The target is the oxidative damage protection protein from Endozoicomonas, or possibly one domain of it.

Target sequence: MTRMVHCVRLKKEAEGLMVPPLPGPKGQWVFENVSQEAWTEWQIHQTRLINEKHLNLMQPEARQYLTEQMDKYFKGEAVDAADGYVPETK

Starting nanobody (VHH), numbered sequentially like the target: QVQLVESGGGLVRTGGSLRLSCAASGSISSDTITKWYRQAPGLQREWIATILPNGETNYASSVEGRFTGSRENEETVYLYLNNLEPEDTAVYYCEVFDFETAEEYWGQGTQVTVSS

All structures and binding effects described here are computed, and none has been measured.

## Round 1: E56R and N58Y

Computed against the starting design, which is the first baseline, E56R with N58Y is negative for binding. Both positions lie in CDR2 and meet target K11, E56 through a salt bridge and N58 through packing. The variant cannot be placed reliably on the target. Arginine would bring a positive charge toward that lysine, a plausible penalty, although the bulkier tyrosine may also contribute.

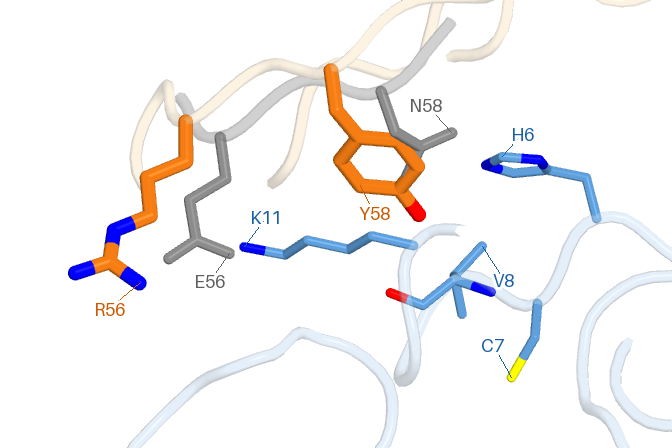
E56R and N58Y near target H6, C7, V8 and K11, with old side chains in gray, new ones in orange and target residues in blue. These views use one predicted model apiece and draw its polar contacts as dashes; the text goes by what most predictions agree on, which may be fewer bonds.

## Round 2: N54K and F97Y

Versus the baseline, the N54K and F97Y variant is predicted to be the stronger binder, and it becomes the new baseline. In CDR2, N54 hydrogen-bonds to the backbone of target G76, whereas K54 only grazes target E77. In CDR3, F97 rests against P25 and W29 on a target helix, and Y97 retains W29. The pose also shifts. These contacts do not readily explain the gain, which cannot be assigned to either mutation alone.

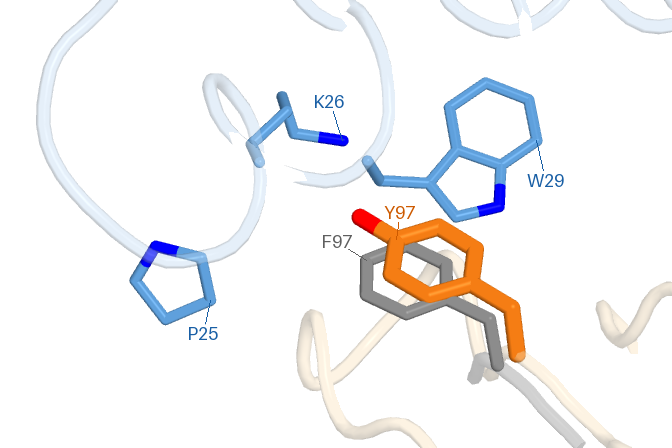
F97Y beside target P25, K26 and W29.

## Round 3: K35Q and F99R

For K35Q with F99R, the prediction is binding greatly weakened relative to the baseline. K35 in CDR1 hydrogen-bonds to target N33, and F99 in CDR3 lies against target W29, D71 and K75. The model finds no dependable arrangement for the variant. Arginine may be a poor substitute for a nonpolar ring between a tryptophan and a lysine, but the shorter, neutral Q35 could share the responsibility.

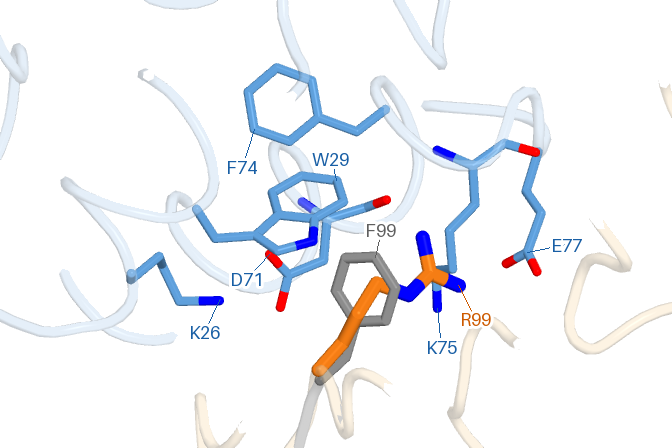
F99R, laid onto the earlier design's pose, among target K26, W29, D71, F74, K75 and E77.

## Round 4: K54F and Y97M

For modelled binding to the target, K54F with Y97M is very harmful. The baseline has K54 at the edge of target E77 and Y97 against target W29, while the variant's position is uncertain. The pair removes both a positive charge near a glutamate and an aromatic partner for the tryptophan, and either loss could matter.

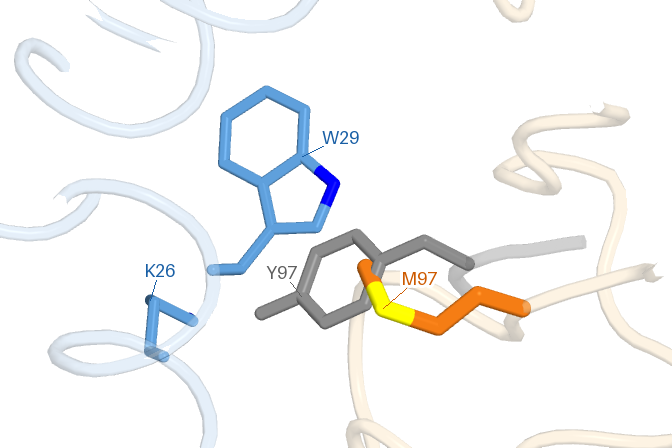
Y97M near target K26 and W29.

## Round 5: L52V and E56D

The predicted affinity of the L52V and E56D variant comes out behind the baseline. Both mutations shorten CDR2 side chains. L52 brushes target V8 and K75, but V52 reaches only K75, and residue 56 makes marginal contact with target K11 before and after. The differences are small, though they suggest that this loop needs its reach.

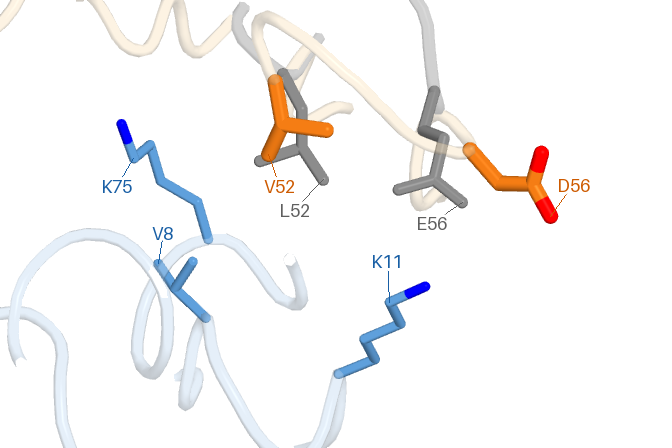
L52V and E56D with target V8, K11 and K75.

## Round 6: K54R and Y97L

Computed against the baseline, K54R with Y97L is strongly negative for binding. No reliable complex emerges to compare with the light touch of K54 on target E77 or the packing of Y97 on target W29. Arginine preserves the charge at 54, so charge there is not sufficient. As in round 4, the ring at 97 is gone, which points to a need for an aromatic side chain without isolating it.

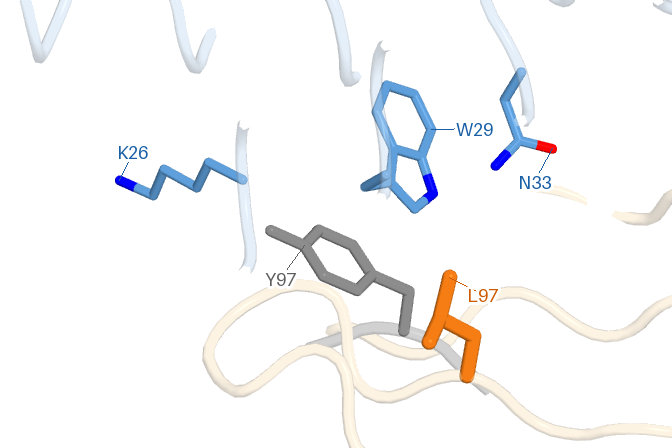
Y97L near target K26, W29 and N33.

## Round 7: N58D

Versus the baseline, N58D is expected to give the stronger binder, and it is carried forward. Aspartate keeps the asparagine's packing against target K11 and adds a hydrogen bond to target H6, both strand residues. Since the two side chains are nearly the same size, the gain probably comes from the carboxylate, which can accept a hydrogen bond from histidine and complement the nearby lysine.

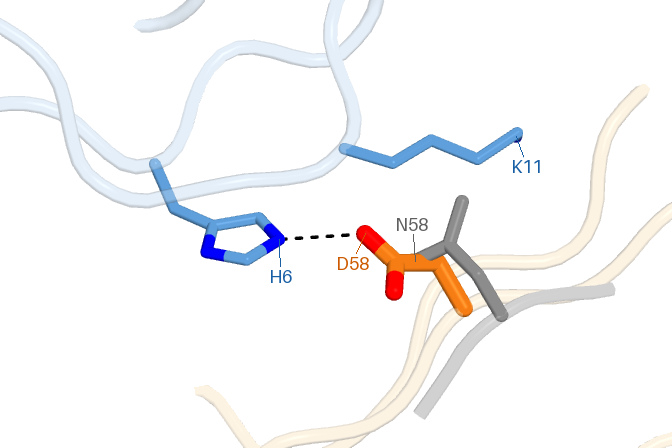
N58D with target H6 and K11.

## Round 8: F99L

For F99L, modelled binding is greatly weakened relative to the baseline. Leucine still meets target D71 and K75 and gains a backbone hydrogen bond to target K26, but it loses the phenylalanine's contact with target W29. Elsewhere, binder D31 and L52 settle against K75, while binder I33 leaves target V8. The new contacts do not compensate, suggesting that position 99 needs a broad ring that extends to the tryptophan, and that hydrophobicity alone is not enough.

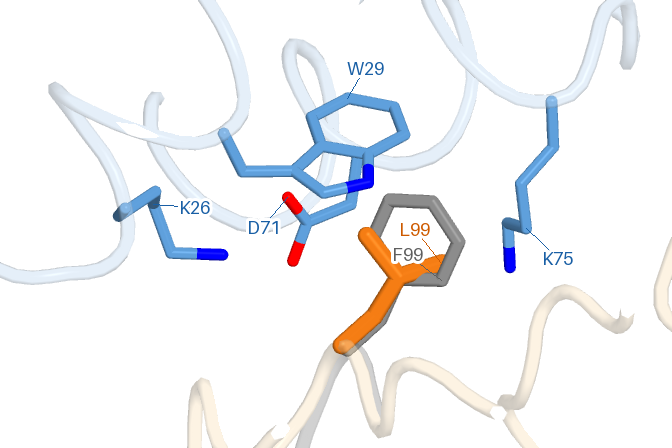
F99L among target K26, W29, D71 and K75.

## Round 9: T32V and E104Q

For predicted binding, T32V with E104Q is essentially inconsequential, and the baseline stands. Binder residue 32, in CDR1, has no persistent target contact as either threonine or valine. E104 in CDR3 lies near the like charge of target E32, and glutamine removes that pairing without forming a lasting contact. The apparent repulsion therefore seems to cost little.

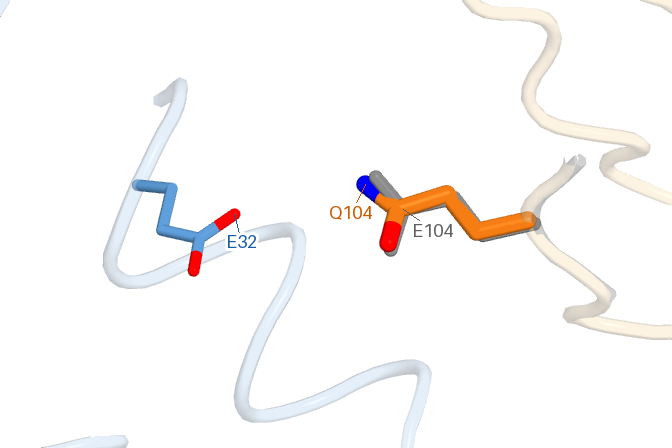
E104Q near target E32.

## Round 10: E56D and Y97F

The computed affinity of the E56D and Y97F variant comes out far behind the baseline. In the current baseline, E56 both packs against target K11 and forms a salt bridge with it, and the shorter aspartate keeps only the bridge. Y97 now hydrogen-bonds to target K26, a bond that F97 lacks, although its ring contacts target P25 and W29. Binder D31 gains packing with target K75 and binder F99 with target F74, while binder I33 loses target V8. Each mutation gives something up, and this round cannot divide the cost between them.

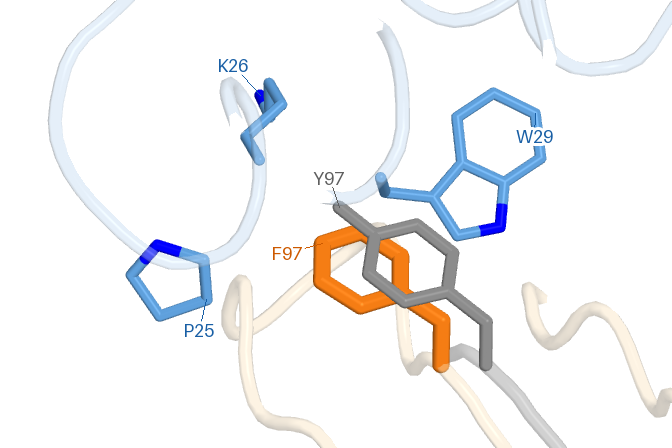
Y97F with target P25, K26 and W29.

## Round 11: D31Q and E56H

Computed against the baseline, D31Q with E56H is strongly negative for binding. D31 in CDR1 forms a salt bridge with target K75, despite lying near the like charge of target E77, and E56 forms one with target K11. The variant has no well-defined placement. Removing the acidic partners of both lysines is a likely cause, outweighing any relief near E77.

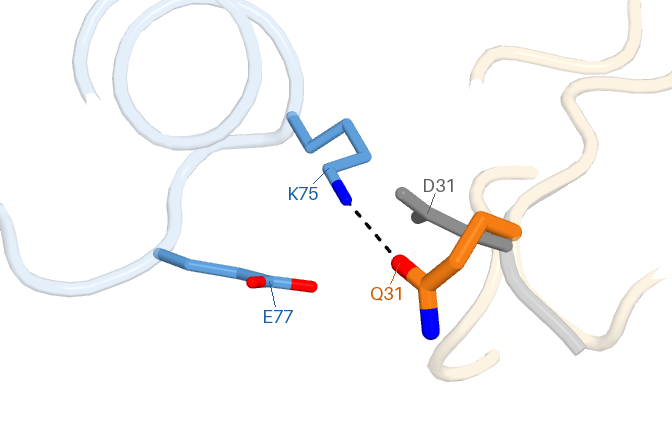
D31Q near target K75 and E77.

## Round 12: Y97F

Versus the baseline, the Y97F variant is predicted to be the weaker binder. The changes around position 97 repeat those of round 10: the hydrogen bond to target K26 disappears, the ring meets P25 as well as W29, and binder D31, F99 and I33 adjust in the same way. This single mutation isolates a benefit of the tyrosine hydroxyl, plausibly through that bond. The loss is smaller than in round 10, implying that E56D carries its own cost.

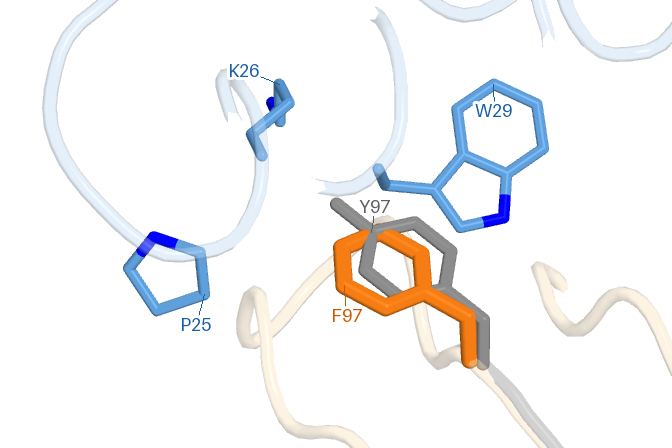
Y97F beside target P25, K26 and W29.

## Round 13: D31V and Y97R

For D31V with Y97R, the model indicates binding greatly weakened relative to the baseline, and it cannot settle on a pose. Valine cannot replace the salt bridge from D31 to target K75. Arginine removes the ring that lies against target W29 and puts a positive charge where Y97 hydrogen-bonds to target K26. Either change could account for the result.

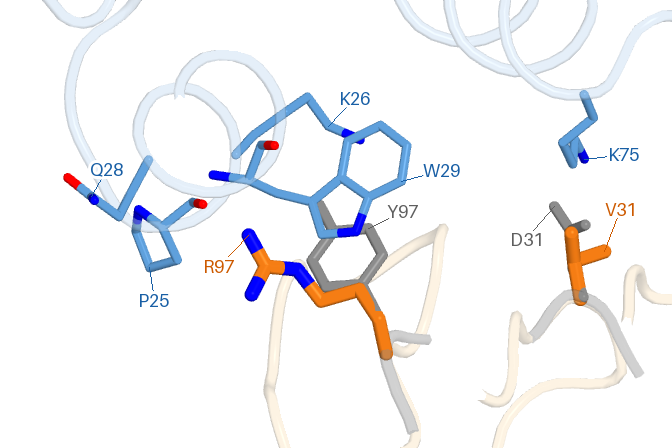
D31V and Y97R, laid onto the earlier design's pose, near target P25, K26, Q28, W29 and K75.

## Round 14: K35Y and T57D

For expected binding, K35Y with T57D is very harmful. In the baseline, K35 hydrogen-bonds to target N33 and T57 in CDR2 skims target K11, but the variant yields no trustworthy pose. An acid near K11 might seem suitable, yet it does not rescue this pair. Together with round 3, the result hints that the long, flexible K35 is hard to replace, although it is never mutated alone.

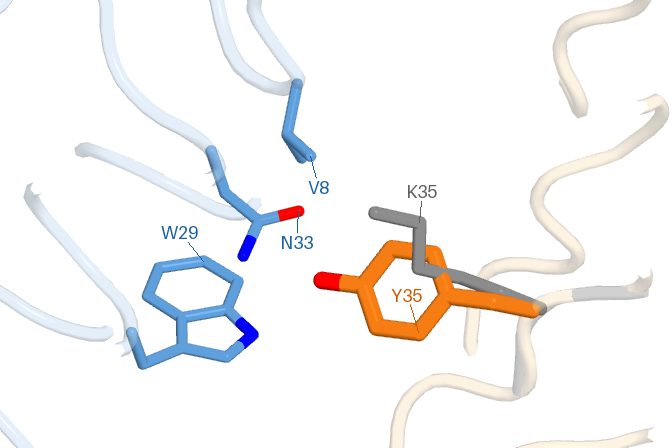
K35Y, laid onto the earlier design's pose, near target V8, W29 and N33.

## Round 15: K54Y and D58F

The modelled affinity of the K54Y and D58F variant comes out far behind the baseline. Y54 packs against target E77 and hydrogen-bonds to it, where K54 only grazes it. F58 spreads across target C7, V8 and K11 but lacks the hydrogen bond from D58 to H6. Binder D31 gains packing with target K75, and binder I33 loses target V8. Given round 7, the missing carboxylate is a reasonable suspect, though the charge at 54 is also lost. Broader contact does not in itself improve the prediction.

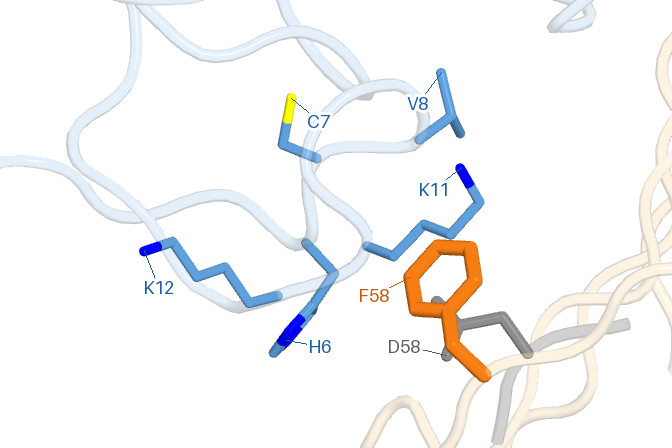
D58F among target H6, C7, V8, K11 and K12.

## Round 16: F99G

Computed against the baseline, F99G is strongly negative for binding. Glycine removes the side chain that spans target W29, D71 and K75, and the nanobody can no longer be positioned with confidence. It may also make CDR3 more flexible. With round 8, this supports the view that the F99 ring anchors the loop against the target's helices.

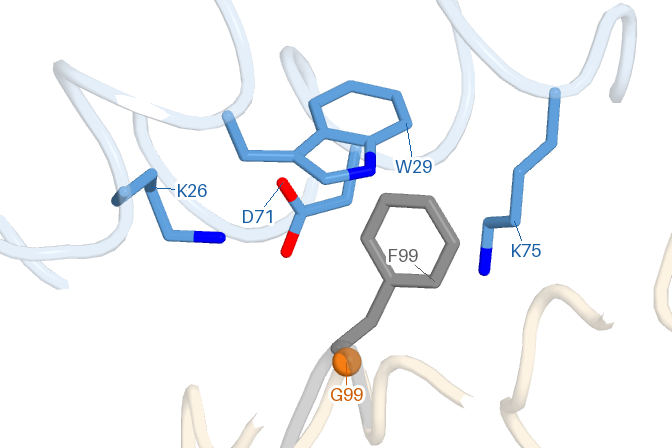
F99G, laid onto the earlier design's pose, among target K26, W29, D71 and K75.

## Round 17: T32V and L52Y

Versus the baseline, the T32V and L52Y variant is predicted to be the stronger binder, and both mutations are kept. L52 makes only glancing contact with target V8, K11 and K75. Y52 packs against each and hydrogen-bonds to the backbone of V8, a loop residue, while binder I33 loses contact with target W29. Binder residue 32 again has no steady contact. A larger ring with a polar tip filling loosely occupied space is a plausible explanation, although neither mutation is tested alone.

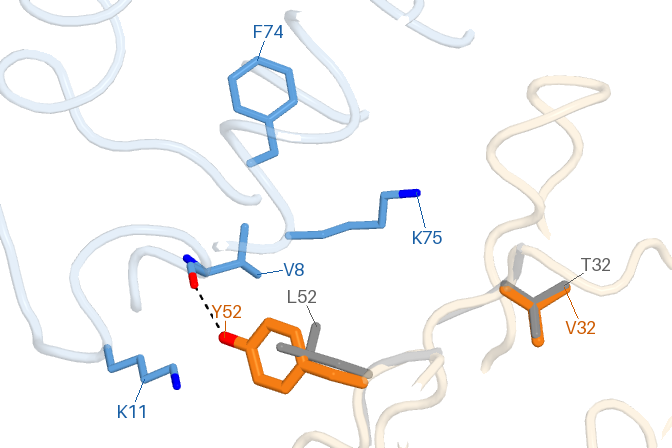
T32V and L52Y with target V8, K11, F74 and K75.

## The final design and the target's preferences

The best design overall is that of round 17, carrying T32V, L52Y, N54K, N58D and F97Y. It is predicted to bind far better than the starting nanobody, and its interface is modelled with confidence.

Final sequence: QVQLVESGGGLVRTGGSLRLSCAASGSISSDVITKWYRQAPGLQREWIATIYPKGETDYASSVEGRFTGSRENEETVYLYLNNLEPEDTAVYYCEVYDFETAEEYWGQGTQVTVSS

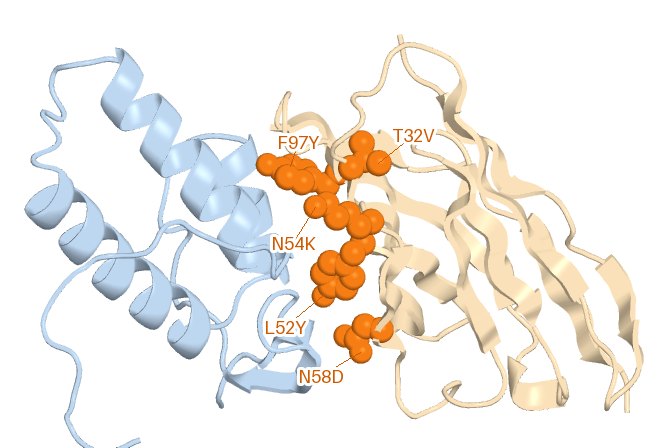
The whole final complex, with the target in pale blue, the binder in pale orange and side chains that differ from the start as orange spheres.

Against the target's helices, the predictions favor aromatic side chains in CDR3: phenylalanine at 99 across W29, D71 and K75, and tyrosine at 97 against W29. Tyrosine outperforms phenylalanine at 97, although its hydrogen bond to K26 is absent from the final model. On the target's strands, they favor acids in CDR2, with aspartate at 58 engaging H6 and K11, and glutamate at 56 reaching K11. Binder Y52 links these regions by contacting target V8, K11 and K75.

The final model also keeps binder D31 paired with target K75, K35 bonded to target N33, K54 against target E77, P53 against target K75 and framework W47 against target H6. Support for these is less direct, since they are mutated only in pairs or not at all. Binder positions 32 and 104 appear tolerant of the changes tried.

The predictions argue against giving up the rings at 97 and 99, removing the acids that face target K11 and K75, shortening residue 56, or placing bulky rings at 58, though several of these cautions rest on paired mutations. What they favor is aromatic packing on W29 combined with acidic partners long enough to reach K11 and K75.